User: The target is riboflavin kinase from Clostridia.

Target sequence: MKEQFSFTGRVIEGHHLGHTLGFPTANIVVTPGERVPSFGVYAAWVTLPDGSRHAAVTNLGVRPTVEEAGALWVESYLLDFSGDLYGQELTVTLCHFLRPEQRFPSVEALRQAIAKNADEARALLLGEKETPASEDP

Starting nanobody, numbered sequentially: EVQLVESGGGLVQAGGSLGLSCSASGLILGSFTTGWYRQAPGKQREFVARITSGGSTSYADTVKGRFTISRDNAKNTVYLQMNSLKPEDTAVYYCSSGGPFMPPYWGQGTLVTVSS

Predicted starting complex, target first:
Amino acid sequence: MKEQFSFTGRVIEGHHLGHTLGFPTANIVVTPGERVPSFGVYAAWVTLPDGSRHAAVTNLGVRPTVEEAGALWVESYLLDFSGDLYGQELTVTLCHFLRPEQRFPSVEALRQAIAKNADEARALLLGEKETPASEDP
Amino acid sequence: EVQLVESGGGLVQAGGSLGLSCSASGLILGSFTTGWYRQAPGKQREFVARITSGGSTSYADTVKGRFTISRDNAKNTVYLQMNSLKPEDTAVYYCSSGGPFMPPYWGQGTLVTVSS
């Protein structure tokens, strides 16, 4: 599948997501181009300033504080990465739509949905089965 | 059904104080990040304060030193104590709660009017 949408932005200060879920996310706010893809959760590639690429689960949507400018909220969970990306410039390339945005009334429901999306992204981007094994990435 | 309900709004003289509350049902506020936003007539909604699940707080520069956000987990309620109020603090104040990868839940808002 050919990559169609890419967004570049500087990672802004997020909330204590890792404290709740055990996984960090990188959040960027971007001005959309002429076309805007459907809002929702995607399997995506995140490219770091050093040129490395990481498979990710990315949520595309809007937030009230950026809505007037027509800006997009791009929120990425990097699957094989640990560390603080605050202040770094990232490029997020959307690959596969996984699901529309959804609200969750509990952290456990949210965490299970993200875990399912991570398994889907690994299968789509890295060729992994949805079962962990020592030989798979 | 998740509901967030703000209360405590009203009319207050400049320099005065007011305490807002956000109570939730169907959602455990201590599990998410909860915050206050405000919207004055004709203006866009702006961030005021937030408190994370771990208890860390953040404030907009315009309210630092005057406003304090706190949470009572036993009551499933988040508070905004507003001191040294100014006419420019006049707005509808909204409670919002959520996490990553989801649109936030919002309350209906409570009006704060600060008279000069």

All structures and binding effects here are computed, not measured.

In the binder, Phe32 touches target Pro105, Ser106 and Val107, and Pro100 touches target Leu17 and Leu110. Would Phe32His/Pro100His make a stronger or weaker binder?

Advisor: Much weaker, by prediction, and no reliable pose emerges. Polar histidines may suit these largely hydrophobic surfaces poorly, though neither mutation is tested alone.

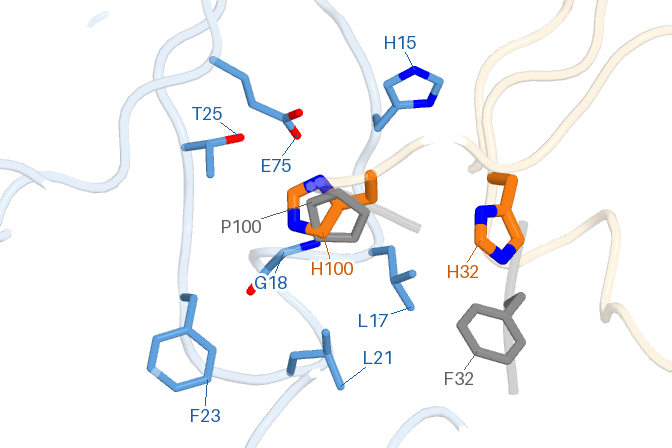
Phe32His/Pro100His near target Leu17 and Leu21, with old side chains gray, new ones orange and target residues blue. Throughout, dashed lines are the polar contacts of just the one model drawn; the text goes by what most predictions agree on, which may be fewer bonds.

User: In CDR3, Phe101 fills a pocket including target Thr25, Val57, Asn59, Glu75, Tyr77 and Ile114, while Pro103 meets target Glu101 and Arg103. With Phe101Leu/Pro103Leu, which way would binding move?

Advisor: Sharply downward, the model suggests. With no trustworthy pose, there are no contacts to explain why.

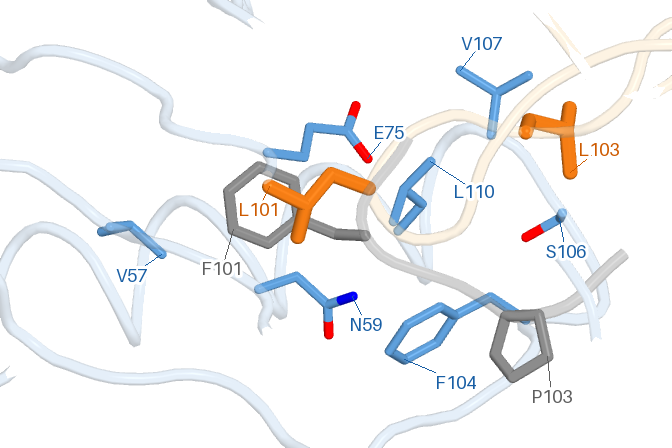
Phe101Leu/Pro103Leu near target Val57, Asn59 and Glu75.

User: Ser31 in CDR1 rests against target Val107. How does Ser31Glu fare?

Advisor: It is predicted to fare better and becomes the parent. Glu31 keeps that contact and hydrogen-bonds to Val107's backbone. Val107 lies at the start of a helix, where exposed backbone amides probably welcome a carboxylate.

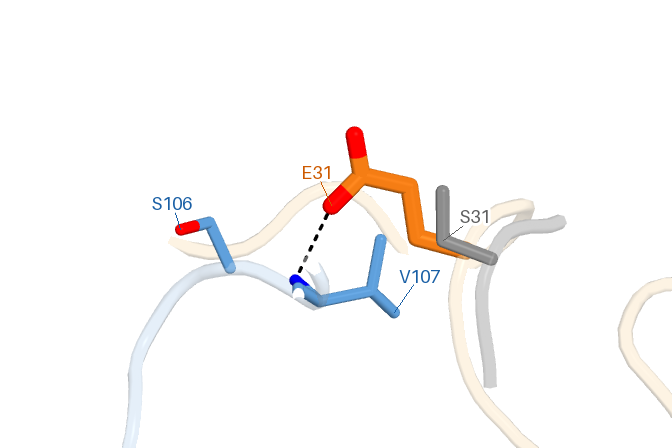
Ser31Glu beside target Ser106 and Val107.

User: Phe101 occupies its pocket, and binder Tyr105 lies against target Arg103 and Phe104. Is the effect of Phe101Tyr/Tyr105Arg positive, negative or null?

Advisor: Strongly negative in the predictions. Tyr101 hydrogen-bonds to the backbones of target Val57 and Tyr77 but packs less widely. Arg105 loses Phe104 and brings positive charge close to Arg103. Repulsion and a buried hydroxyl could both contribute.

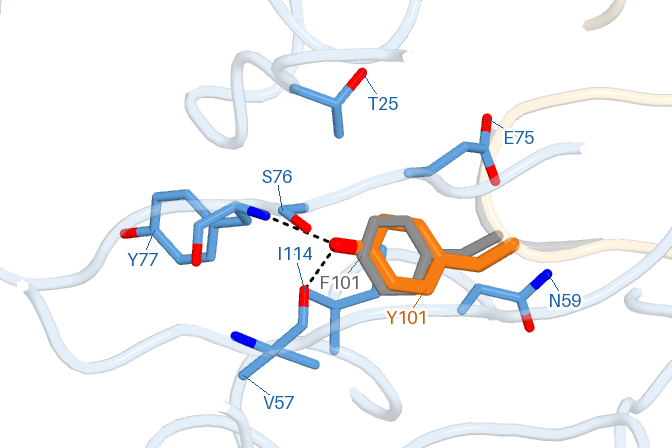
Phe101Tyr among target Val57, Glu75 and Tyr77.

User: Binder Gly99 grazes target His15 and Leu17, and Tyr105 covers target Arg103 and Phe104. Does Gly99Ser/Tyr105Gln compromise binding?

Advisor: Yes, predicted binding suffers badly. Gln105 hydrogen-bonds to Arg103 but leaves Phe104, Ser99 makes only glancing contact, and binder Pro100 loses target Leu110. A polar bond may not replace aromatic packing, or the loop may need glycine.

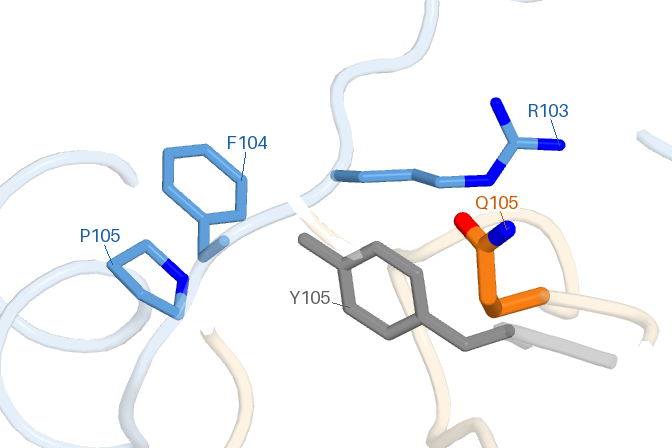
Tyr105Gln beside target Arg103, Phe104 and Pro105.

User: Binder Gly98 only brushes target His15. Would Gly98Ser bind more strongly or more weakly?

Advisor: More weakly, according to the model. Serine adds no contact, while binder Phe32 loses target Leu17 and binder Gln44 loses target Glu68. Glycine perhaps permits a loop shape that serine disturbs.

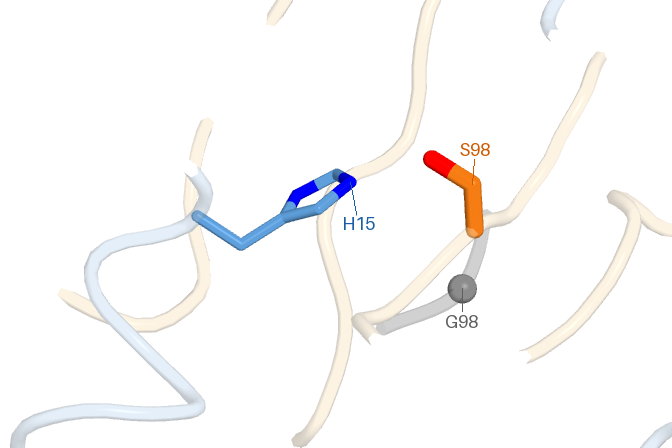
Gly98Ser near target His15.

User: Pro100 contacts target His15, Leu17 and Leu110, next to Phe101 in the pocket. If the parent acquires Pro100Val/Phe101Trp, where does binding go?

Advisor: Downward, most likely. Val100 retains only Leu17. Trp101 keeps most pocket contacts, trading target Tyr77 for Leu110, and binder Tyr105 loses target Phe104. Removing proline or enlarging the pocket residue may shift the loop.

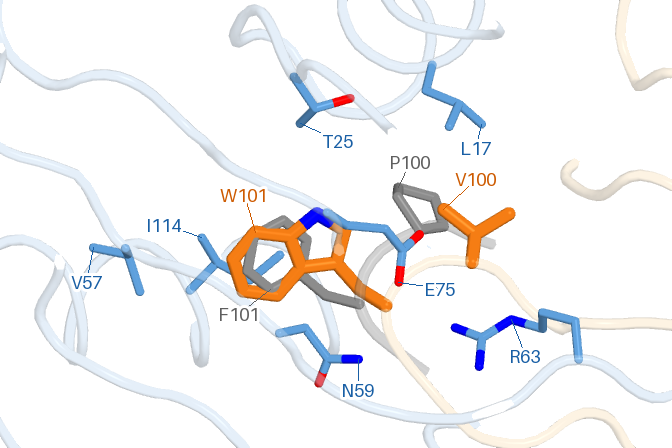
Pro100Val/Phe101Trp near target Leu17, Val57 and Ile114.

User: Phe101 lines the pocket, and Pro103 touches target Glu101 and Arg103. How does Phe101Thr/Pro103Tyr compare with the parent?

Advisor: About equally in the predictions, so the parent stays. Thr101 gives up most pocket packing but hydrogen-bonds to target Arg99. Tyr103 contacts target Arg63 and Arg103 and pairs backbones with target Gln102. These gains may offset the emptier pocket.

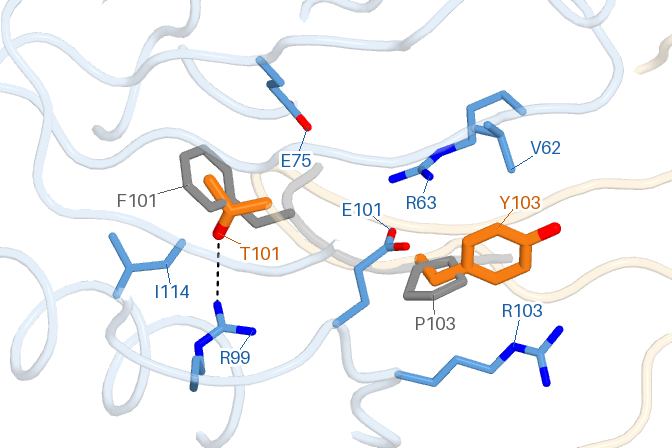
Phe101Thr/Pro103Tyr near target Arg63, Arg99 and Arg103.

User: Gly98 and Gly99 both skim target His15, and Gly99 also skims Leu17. Is Gly98Ala/Gly99Arg positive, negative or null for affinity?

Advisor: The computed effect is very negative, with no dependable pose. Side chains here may crowd the loop or restrict its backbone.

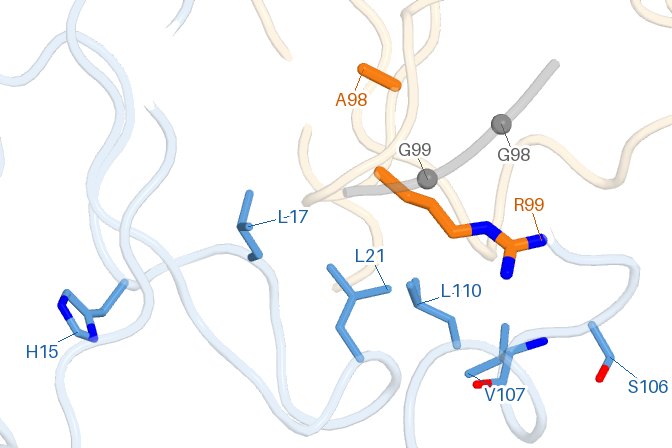
Gly98Ala/Gly99Arg near target His15 and Leu17.

User: Gly54 in CDR2 has no consistent target contact, while Phe101 has its broad pocket contacts. Tell me if Gly54Asp/Phe101Leu compromises binding.

Advisor: It doesn't; predicted binding strengthens, and this variant becomes the parent. Leu101 touches just target Thr25, Glu75 and Ile114, keeping the backbone hydrogen bond to Glu75. Asp54 makes no lasting contact, while framework Gln44 gains a hydrogen bond to target Glu67's backbone. The contacts don't reveal which mutation helps, but an aromatic ring at 101 seems dispensable.

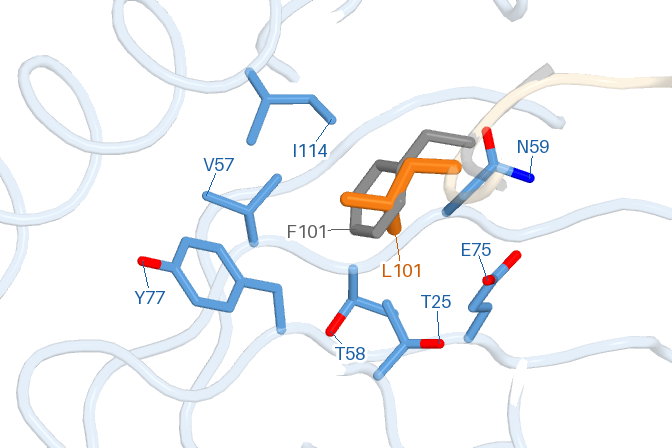
Phe101Leu among target Thr25, Glu75 and Ile114.

User: Leu101 now sits in the pocket, and Tyr105 packs against target Arg103 and Phe104, hydrogen-bonding to the latter's backbone. Would Leu101Arg/Tyr105Asp be stronger or weaker?

Advisor: Far weaker, as modelled, without a credible pose. Although target Glu75 and Arg103 offer opposite charges nearby, burying charge and losing hydrophobic packing probably cost more.

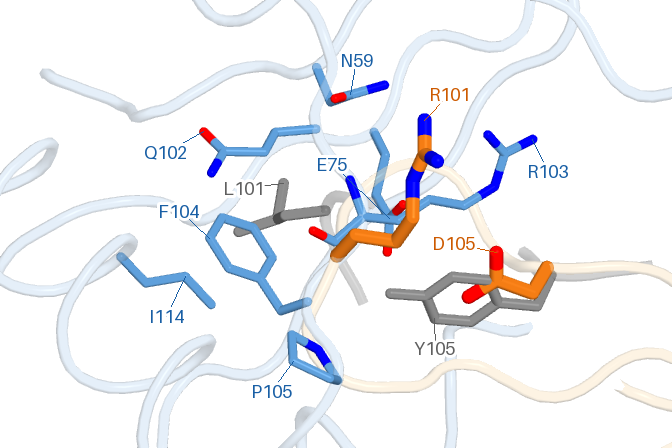
Leu101Arg/Tyr105Asp laid onto the parent's pose, near target Glu75, Arg103 and Phe104.

User: Gly99 lightly touches target Leu17 and Leu110, and Tyr105 holds target Arg103 and Phe104. Which direction would Gly99Arg/Tyr105Asn move binding?

Advisor: Steeply downward, in all likelihood, and again no pose is convincing. Arginine may not fit at 99, and asparagine lacks tyrosine's broad face; either could be responsible.

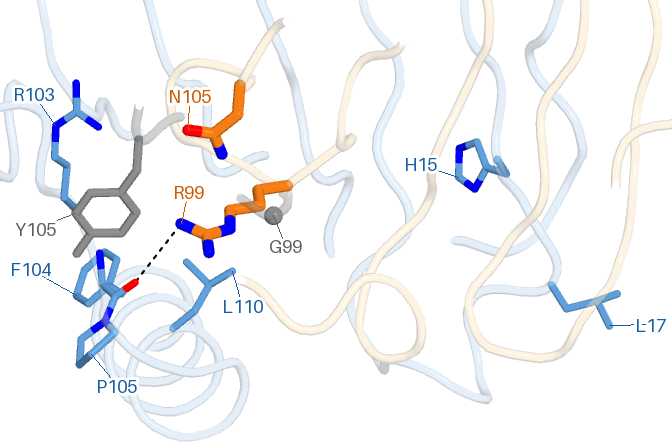
Gly99Arg/Tyr105Asn near target Leu17, Arg103 and Phe104.

User: Binder Gly26 grazes target Pro105, and Thr52 has no stable contact in this parent. How does Gly26Glu/Thr52Trp fare?

Advisor: Worse, by prediction. Glu26 still only grazes Pro105, and Trp52 gains contact with target His16. These contacts don't account for the decline.

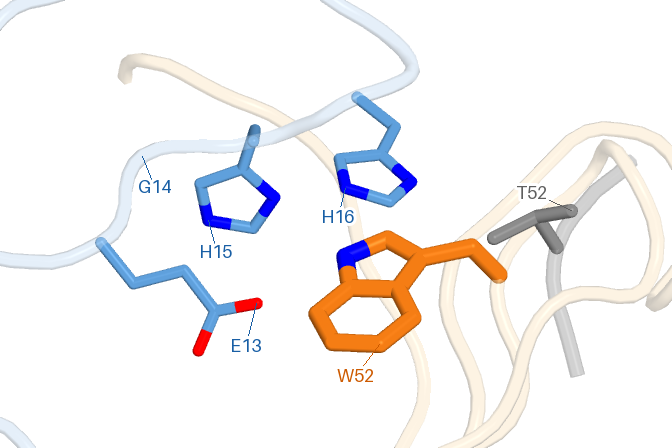
Thr52Trp near target His15 and His16.

User: Binder Leu27 rests on target Pro105, and Pro103 on target Glu101 and Arg103. Is the effect of Leu27Arg/Pro103Leu positive, negative or null?

Advisor: The predicted effect is negative. Leu103 adds packing and a backbone hydrogen bond with target Gln102. Arg27 bonds to target Phe104's backbone, but both it and binder Phe32 leave Pro105, and Glu31 loses its bond to target Val107. Disturbing CDR1 may outweigh the gains in CDR3.

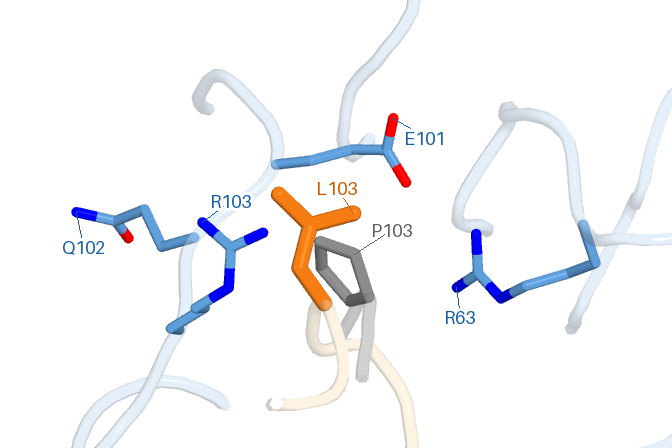
Pro103Leu beside target Glu101, Gln102 and Arg103.

User: Ser58 in CDR2 makes no steady contact, and Pro103 lies against target Glu101 and Arg103. Does Ser58Asp/Pro103Leu compromise binding?

Advisor: No, it is expected to strengthen it, giving a new parent. Leu103 again pairs backbones with target Gln102, plausibly using the amide hydrogen that proline lacks. Leu101 gains target Val57 and a backbone bond to target Arg99. Asp58 stays clear of the target, though a contribution can't be excluded. The same two leucines fare far worse in the starting nanobody, so their value apparently depends on the remaining sequence.

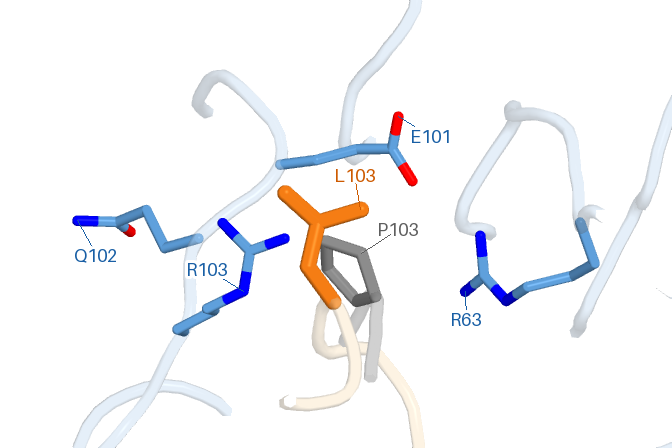
Pro103Leu with target Arg63, Gln102 and Arg103.

User: Gly99 just reaches target Leu110, and Leu103 spans target Glu101, Gln102 and Arg103. Would Gly99Asn/Leu103Thr make a stronger or weaker binder?

Advisor: Weaker, the predictions say. Thr103 keeps the backbone bond but packs only against Arg103. Asn99 touches target Leu21, while binder Pro100 loses Leu21 and Leu110. Asparagine may displace its neighbor, and threonine covers less surface.

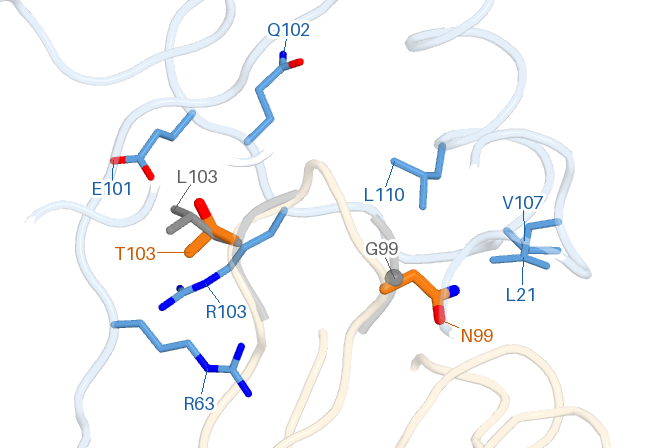
Gly99Asn/Leu103Thr near target Leu21, Gln102 and Arg103.

User: Pro100 now nestles against target Gly18, Leu21 and Leu110. With Pro100Leu, which way would binding move?

Advisor: Far downward, as computed. Leu100 trades Leu21 for target Leu17, Thr25 and Ile114, but Leu101 loses target Val57 and Glu31 loses its hydrogen bond. Proline's compact, rigid ring probably positions the loop, which extra contacts cannot make up for.

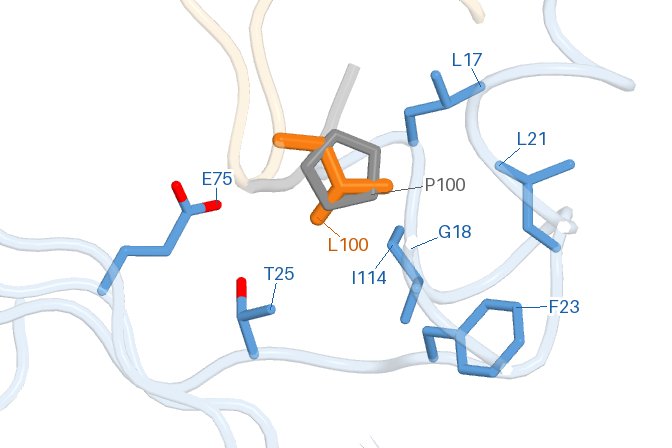
Pro100Leu among target Leu17, Leu21, Thr25 and Ile114.

User: Leu101 touches target Thr25, Val57, Asn59, Glu75 and Ile114, and Leu103 runs along target Glu101 to Arg103. How does Leu101Phe/Leu103Lys fare?

Advisor: It is predicted to fare worse. Phe101 regains its wider pocket contacts, but Lys103, while keeping the backbone bond, puts positive charge beside target Arg103. Binder Pro100 also loses target Leu21 and Leu110. Repulsion is a plausible cause, though not isolated.

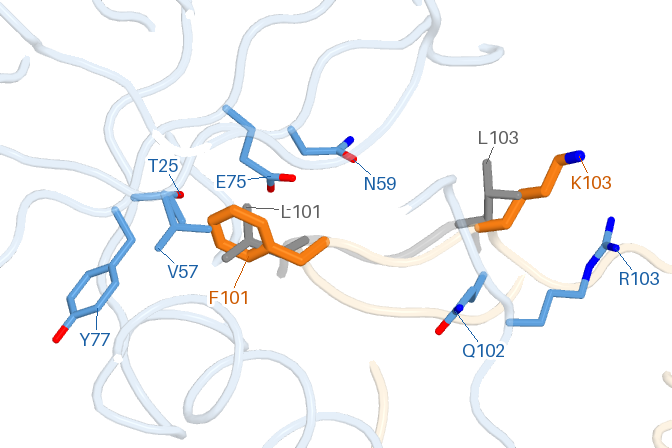
Leu101Phe/Leu103Lys near target Val57, Tyr77 and Arg103.

User: Which design is best overall, and what does this target want?

Advisor: The best carries Ser31Glu/Gly54Asp/Ser58Asp/Phe101Leu/Pro103Leu. It has a confidently modelled interface and is predicted to bind far better than the start.

Final sequence: EVQLVESGGGLVQAGGSLGLSCSASGLILGEFTTGWYRQAPGKQREFVARITSDGSTDYADTVKGRFTISRDNAKNTVYLQMNSLKPEDTAVYYCSSGGPLMLPYWGQGTLVTVSS

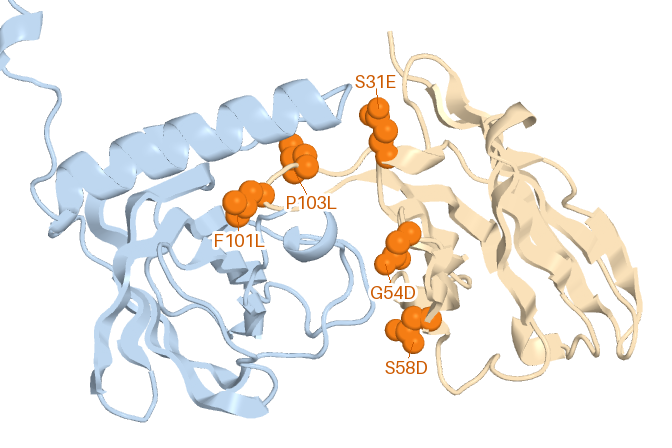
The final complex, with the target pale blue, the binder pale orange and side chains that differ from the start as orange spheres.

The predictions favor an interface carried by CDR3: glycines at 98 and 99, proline at 100 against target Leu21 and Leu110, and a moderately sized hydrophobic residue at 101, its backbone bonded to target Glu75 and Arg99. In this setting they favor leucine at 103, pairing backbones with target Gln102, and tyrosine at 105 over target Arg103 and Phe104.

In CDR1, they favor Glu31 bonded to target Val107's backbone, flanked by hydrophobic Leu27 and Phe32. Asp54 and Asp58 accompany gains without a clear role.

They argue against replacing those CDR3 glycines, Pro100 or Tyr105, and against positive charge in the pocket or beside target Arg103, although much of that evidence comes from paired mutations.